Designing a minibinder for actin-related protein 2/3 complex subunit 3

The target is eukaryotic actin-related protein 2/3 complex subunit 3: MVYHCSISVDASTKLACGAAVLPLKTQTAGPAPHVFEGQDVVDEAIYLFRSNVLFRKYDVKGPGDRTLIYLTLYINACLKATEDAKTKDQAKKILDALAQENFKIPGDVGFALGGFMAAPKTGAEGELFRGYMKQCREEVSIRILDFCFKKDGTPDKYWYAFAKKTFMNKNLS

The starting binder is: NIESLRKKLDRLMERLYELIIEADEIEESILKEIERMLSAVEKENLSEKDIEKLISRFEKVIEAIEKMMQ

This is the structural model for those sequences.
Amino acid sequence: MVYHCSISVDASTKLACGAAVLPLKTQTAGPAPHVFEGQDVVDEAIYLFRSNVLFRKYDVKGPGDRTLIYLTLYINACLKATEDAKTKDQAKKILDALAQENFKIPGDVGFALGGFMAAPKTGAEGELFRGYMKQCREEVSIRILDFCFKKDGTPDKYWYAFAKKTFMNKNLS
Amino acid sequence: NIESLRKKLDRLMERLYELIIEADEIEESILKEIERMLSAVEKENLSEKDIEKLISRFEKVIEAIEKMMQ
């Protein structure tokens, strides 16, 4: 039993490769609609991560779930990339770099979620997906640090226990 | 009957997922047991005895986590 995206998708919500372009609390330029307060999909993905990462199968119920699945894999990659970091500052540098890396999109050879997301129909749809997921990746990389590191700057053992888990036997990288 | 056992197992699984999110810490040995239990639930053609054993395993893990949180 998996947790599904709780953020509403309506007729005005843009889709990219079947994934919902949901509002973000972000200052990064890009296609996401802005939201200033409350929970966004990045907050939800982080909140649900420790439970959802344990599933080997995910029954997608809508385009919000596709966005949530992508972010769950990215959170998993963040934990794996920083599991040897001794301090929050070391982890921040690693995650800043990870957020800026070029990444595969649906349709690319080796894209991890090919069974869950469709290849873009146009170059514009591909760039919409890339731009949106770049915004999401940057926000995850910032926000996850407050969960995987304690207030004293040392790693949280409980969060990092999930670094060794592999969501649906898939890795983004 | 098998339907009632299956519903009980589903409720225990839902409770376990809530505890994973609420807990400040779960020992790695318990997390490994959780993974093994979830894998076992995914197997096809589980008998009533198989489901009863799984229910017992889930109940023990849930109790252990709840005591740690008190």

All structures and effects described here are a model's predictions, plausible but untested by experiment.

1. The binder's loop residue Ile26 rests on target Tyr158, and Leu31, in its second helix, on target Phe162. In which direction do I26T and L31N push binding? Prediction: Steeply downward from the starting design, which remains the incumbent. No reliable bound arrangement emerges. Polar side chains probably cover these aromatic rings poorly, though neither substitution can be blamed alone.

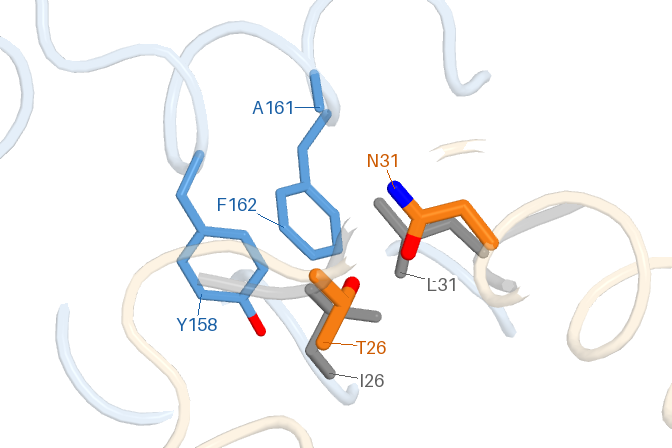
I26T and L31N overlaid on the earlier pose, with old side chains gray, new ones orange, and target Tyr158, Ala161 and Phe162 blue. Only one of the repeated predictions is pictured each time, with dashes for its possible hydrogen bonds; the text counts only contacts that most of the models share.

2. Glu25, in the binder's loop, only grazes target Tyr158. How does binding shift, if at all, with E25W? Prediction: It shifts sharply downward. The model cannot place this mutant with confidence, and the faint original contact does not explain why.

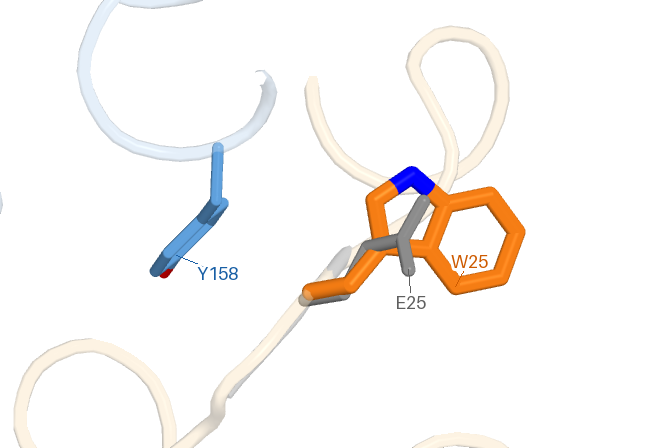
E25W beside target Tyr158.

3. In the binder's second helix, Glu35 forms a salt bridge with target Lys165, and Leu38 leans on target Leu54. If E35V and L38F were made, would binding suffer? Prediction: Yes, severely. The mutant finds no dependable pose. Losing the charge pair, crowding the interface with a ring, or both could be responsible.

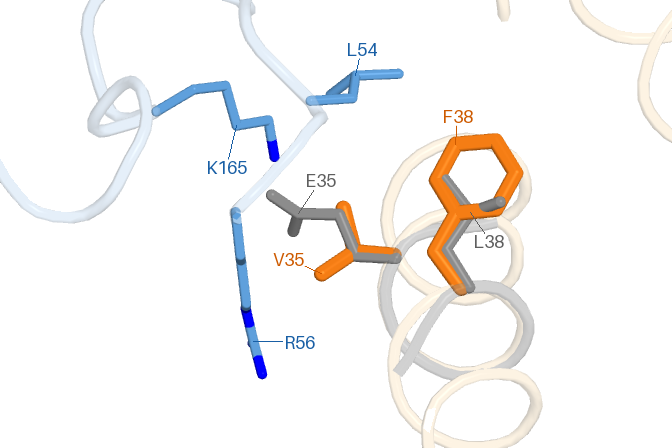
E35V and L38F overlaid on the earlier pose, near target Leu54, Arg56 and Lys165.

4. Glu14, in the binder's first helix, touches target Met1, while Lys32, in the second, has no lasting partner. Which way do E14R and K32D push binding? Prediction: Upward, making this mutant the incumbent. Arg14 stays against Met1, and Asp32 forms a salt bridge with target Lys165, which binder Glu35 stops lying against. Swapping positive charge for negative near a lysine plausibly helps, but neither substitution is tested separately.

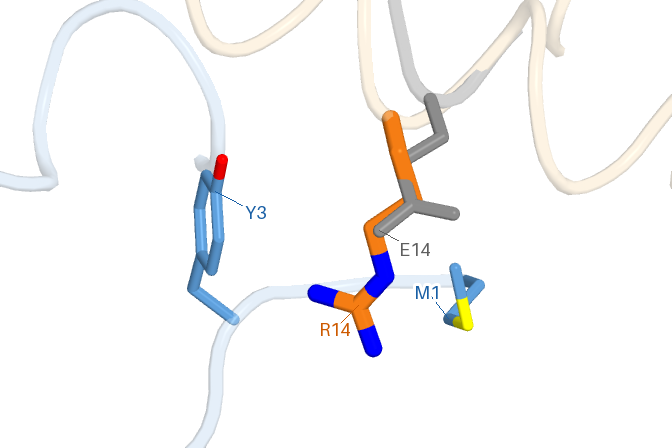
E14R beside target Met1 and Tyr3.

5. Glu18, in the binder's first helix, brushes target Tyr3. Can you tell how binding shifts with E18H? Prediction: It hardly shifts, and the incumbent stays. Histidine makes equally faint contact, suggesting that this position contributes little.

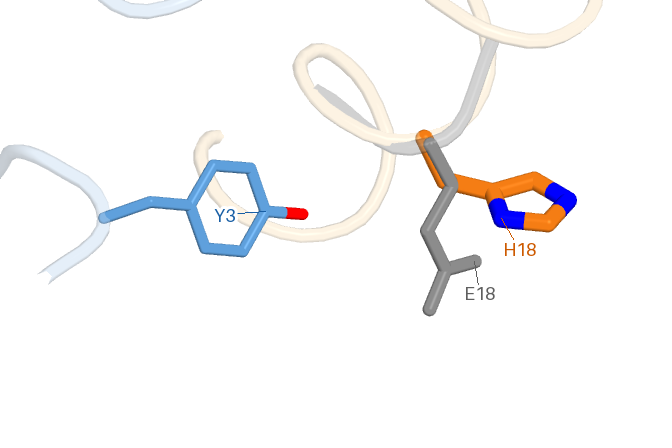
E18H beside target Tyr3.

6. The binder's loop residue Asp24 scarcely reaches target Tyr158. Would binding suffer with D24L? Prediction: Yes, it would, so Asp24 stays. Leucine engages the ring no better. A hydrophobic side chain with little to bury against may suit this loop less than a charged one.

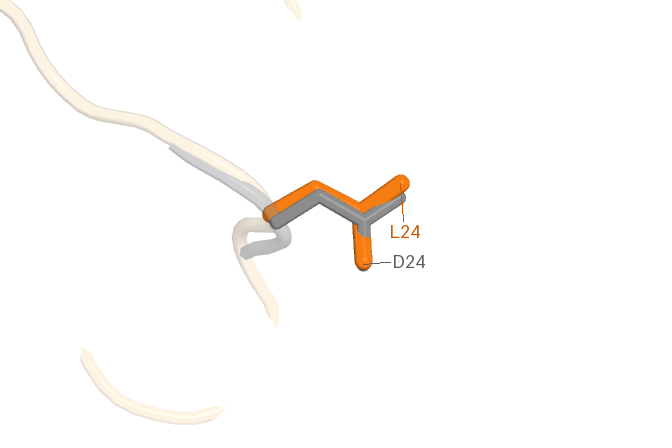
D24L, with no target residue near enough to draw.

7. Binder Arg14 lies against target Met1, and binder Leu31 against target Phe162. In which direction do R14I and L31F move binding? Prediction: Far downward. Both keep their partners, and Phe31 and binder Glu35 now press on target Lys165. However, the binder loses Asp32's salt bridge to Lys165, Tyr17's backbone hydrogen bond to target Ser51, and Glu42's contact with target Lys57. The larger ring may unsettle the fit, although Ile14 could share the blame.

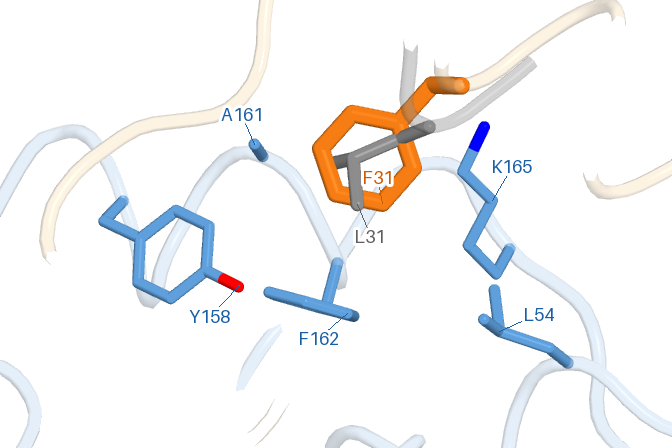
L31F among target Leu54, Tyr158, Phe162 and Lys165.

8. Asp10, in the binder's first helix, lightly touches target Met1. What shift in binding, if any, comes with D10Y? Prediction: Essentially none, so the incumbent stands. Tyrosine settles against Met1, but extra contact at the tip of the target chain seems to be worth little.

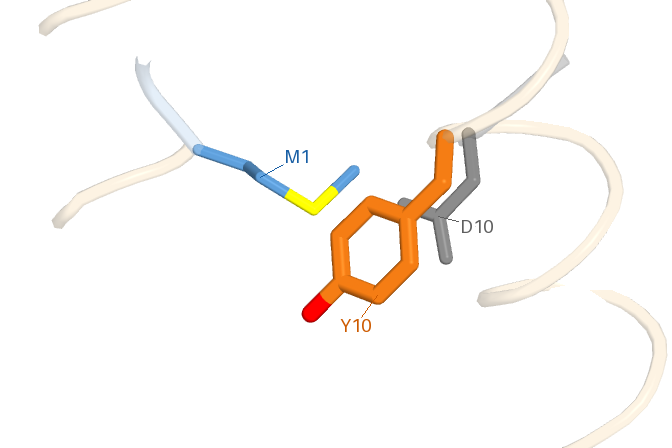
D10Y beside target Met1.

9. In the binder's second helix, Glu28 contacts target Ala161 and forms a salt bridge with target Lys164, while Ser39 skims target Arg56. Would E28D and S39N hurt binding? Prediction: No, it would hold about steady, and neither is adopted. The shorter Asp28 keeps the bridge and Asn39 rests on Arg56, perhaps offsetting the loss of binder Tyr17's hydrogen bond to target Ser51 and binder Glu42's contact with target Lys57.

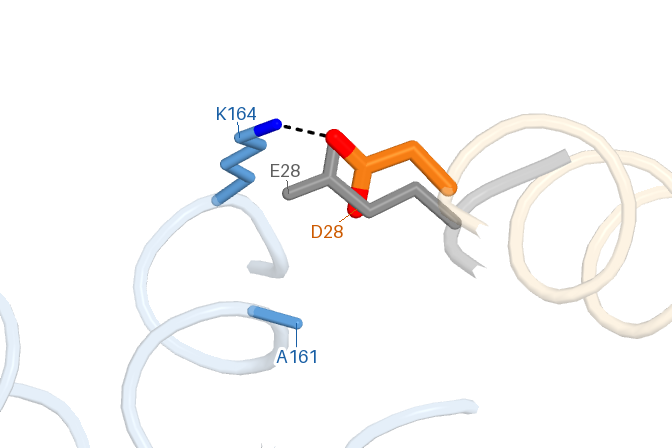
E28D beside target Ala161 and Lys164.

10. The binder's Arg14, Glu28 and second-helix Glu42 meet target Met1, Lys164 and Lys57, respectively. Where do R14I, E28W and E42R send binding? Prediction: A long way down, with no trustworthy pose. Removing acids beside lysines and adding a positive charge probably spoils the electrostatic match, though the individual effects are unresolved.

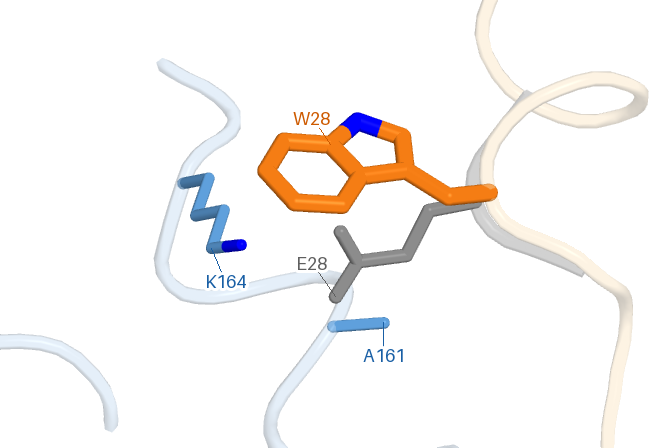
E28W overlaid on the earlier pose, near target Ala161 and Lys164.

11. Binder Leu38 sits on target Leu54 and Phe55, while binder Asp24 and Ser39 graze target Tyr158 and Arg56, respectively. How does binding respond to D24K, L38V and S39N? Prediction: It shifts upward, giving a new incumbent. Lys24 remains peripheral, Val38 keeps leucine's partners, and Asn39 lies against Arg56. Binder Glu35 regains its packing against target Lys165, and binder Glu42 adds contact with Phe55 and Arg56. The smaller valine may let the helix settle closer, but the credit belongs to the combination.

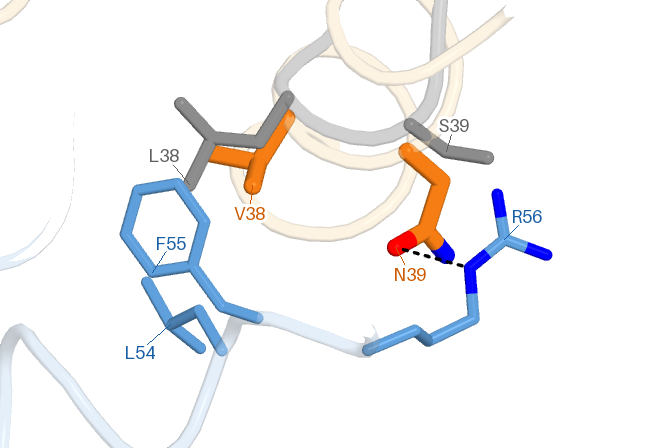
L38V and S39N beside target Leu54, Phe55 and Arg56.

12. Binder Leu31 still rests on target Phe162. If L31W were made, would binding suffer? Prediction: Yes, greatly. Tryptophan reaches target Leu54 as well, but binder Glu28 and Asp32 lose their salt bridges to target Lys164 and Lys165, and binder Glu42 leaves target Lys57. This lone substitution suggests that bulk here displaces the helix, however well the hydrophobic chemistry matches.

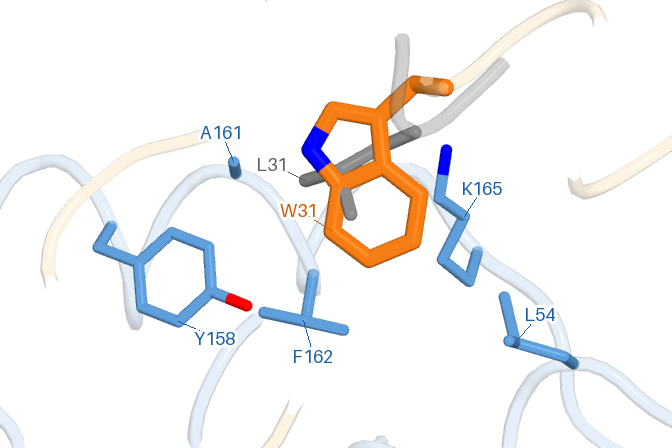
L31W among target Leu54, Tyr158, Phe162 and Lys165.

13. Ile20, in the binder's first helix, nestles against target Arg50 and Phe162, its backbone hydrogen-bonded to target Tyr158. Binder Glu28 pairs with target Lys164. Which way do I20R and E28L push binding? Prediction: Sharply downward, leaving no convincing complex. Arginine may be repelled by Arg50, and leucine cannot form a salt bridge; either could matter.

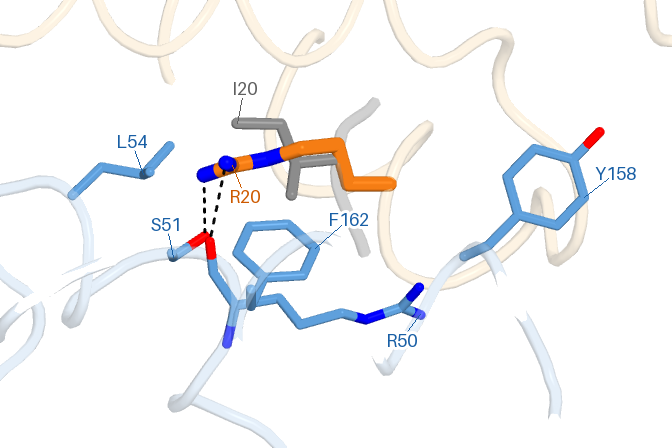
I20R among target Arg50, Ser51, Leu54, Tyr158 and Phe162.

14. The binder's first-helix Ile21 touches target Tyr47 and hydrogen-bonds through its backbone to target Arg50. Binder Leu31 and Asp32 engage target Phe162 and Lys165, respectively. Can you say how binding shifts with I21E, L31K and D32E? Prediction: It shifts far downward, and the binder's placement becomes uncertain. Charges at formerly hydrophobic contacts are the likeliest cause, since burying them costs their hydration, though the longer acid may contribute.

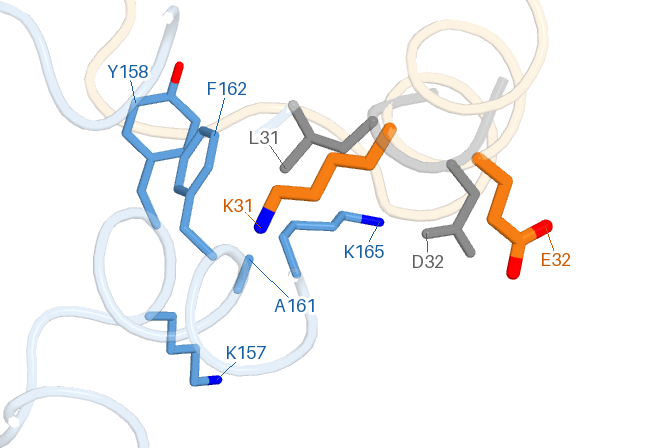
L31K and D32E overlaid on the earlier pose, near target Tyr158, Phe162 and Lys165.

15. Binder Glu18 brushes target Tyr3, and binder Leu31 meets target Phe162. Binder Glu42 lies along target Phe55, Arg56 and Lys57, hydrogen-bonding to that loop's backbone. Would E18T, L31K and E42D harm binding? Prediction: Yes, badly. No credible pose appears. Lysine at 31 is again suspect, and aspartate may be too short to reach the loop.

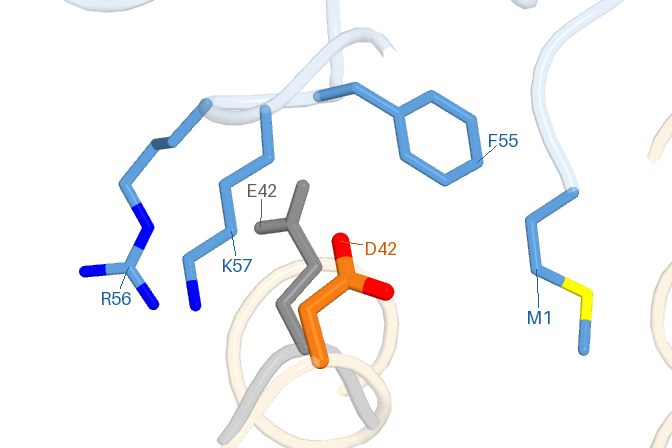
E42D overlaid on the earlier pose, near target Phe55, Arg56 and Lys57.

16. Tyr17, in the binder's first helix, sits among target Tyr3, Ser51 and Phe55. In which direction does Y17L push binding? Prediction: Strongly upward, and this mutant becomes the incumbent. Leucine keeps those partners and restores the backbone hydrogen bond to Ser51. A smaller hydrophobic side chain probably fits more comfortably between the target's rings.

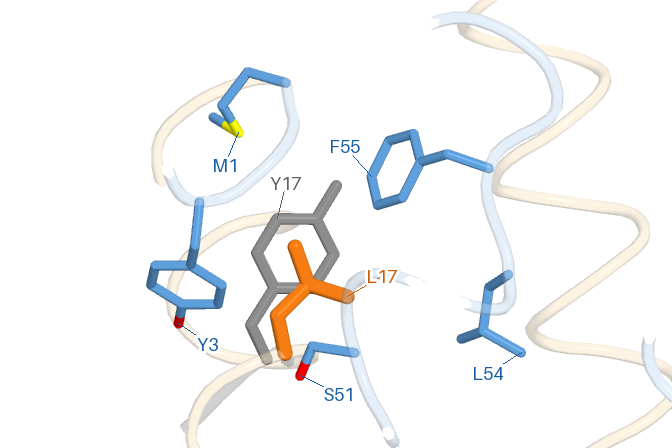
Y17L among target Tyr3, Ser51, Leu54 and Phe55.

17. Binder Glu25 skims target Tyr158, binder Glu28 pairs with target Lys164, and binder Glu42 holds the target loop from Phe55 to Lys57. How does binding shift, if at all, with E25W, E28P and E42Y? Prediction: It stays about level, and the incumbent remains. Trp25 covers target Lys157 and Tyr158, Pro28 has no stable partner, and Tyr42 touches Phe55 and hydrogen-bonds to target Met1's backbone. Binder Ala23 takes over from binder Leu31 against Tyr158, and binder Asn39 bonds to the backbone of target Leu54 and Arg56. Gains may balance losses, and E25W, so costly earlier, apparently depends on its surroundings.

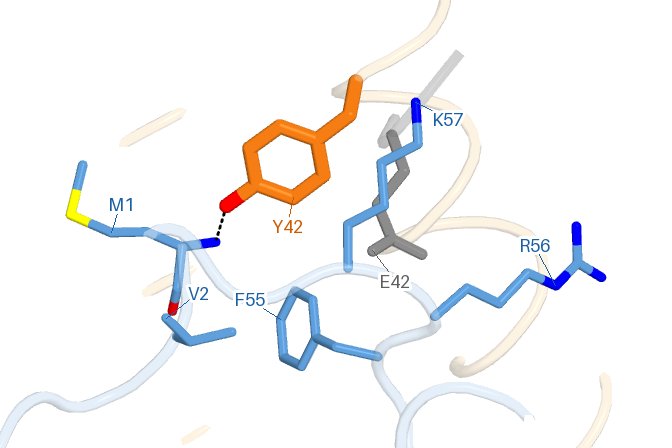
E42Y near target Met1, Phe55, Arg56 and Lys57.

18. Binder Arg14 contacts target Met1 and Tyr3, while binder Glu25 just reaches target Tyr158. If R14Y and E25P were made, would binding suffer? Prediction: Yes, it would. Tyr14 keeps arginine's partners and hydrogen-bonds to the backbone of target Met1 and Val2, while Pro25 rests on Tyr158. Binder Ile21 gains contact with target Ser51, and binder Glu22 bonds to target Tyr47. These added contacts leave the decline unexplained.

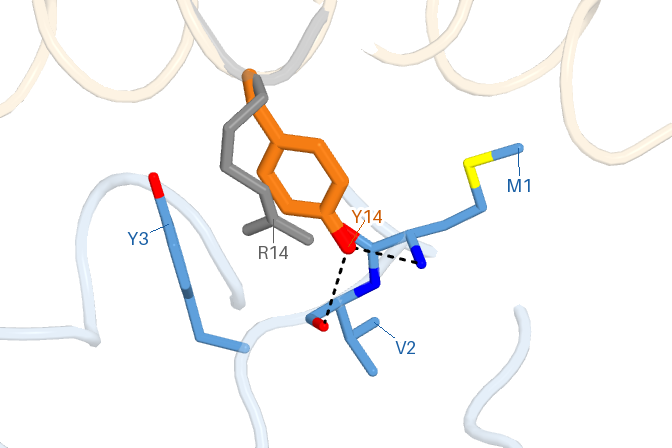
R14Y beside target Met1, Val2 and Tyr3.

The best design is mutant 16, carrying E14R, Y17L, D24K, K32D, L38V and S39N. Its interface is modelled confidently, and it is predicted to bind far better than the starting binder.

Its sequence is: NIESLRKKLDRLMRRLLELIIEAKEIEESILDEIERMVNAVEKENLSEKDIEKLISRFEKVIEAIEKMMQ

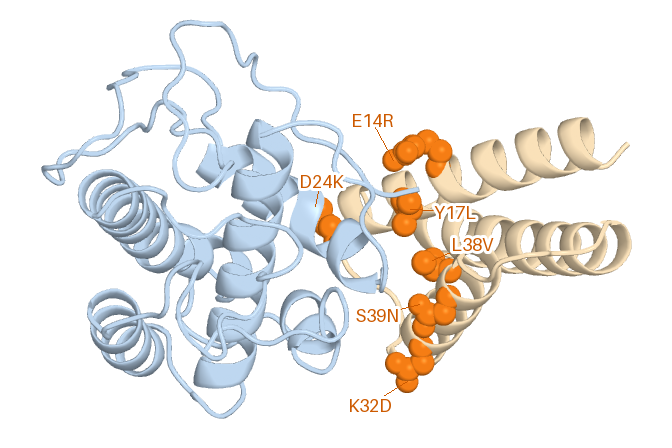
The final complex, with the target pale blue, the binder pale orange, and side chains changed from the start as orange spheres.

What, then, does this target want? The predictions favor medium or small aliphatic side chains at the center: binder Leu17 against target Tyr3 and Phe55, Ile20 and Leu31 against target Phe162, Ile21 against target Tyr47, Ile26 against target Tyr158, and Val38 against target Leu54 and Phe55. Around these, they favor acids at binder positions 28, 32 and 35, facing target Lys164 and Lys165, with binder Asn39 and Glu42 along the target's Arg56 loop and binder Arg14 beside target Met1. They disfavor mutants that put polar or charged groups in the hydrophobic center, or aromatic bulk at binder position 31, and simply adding contacts does not reliably improve predicted binding.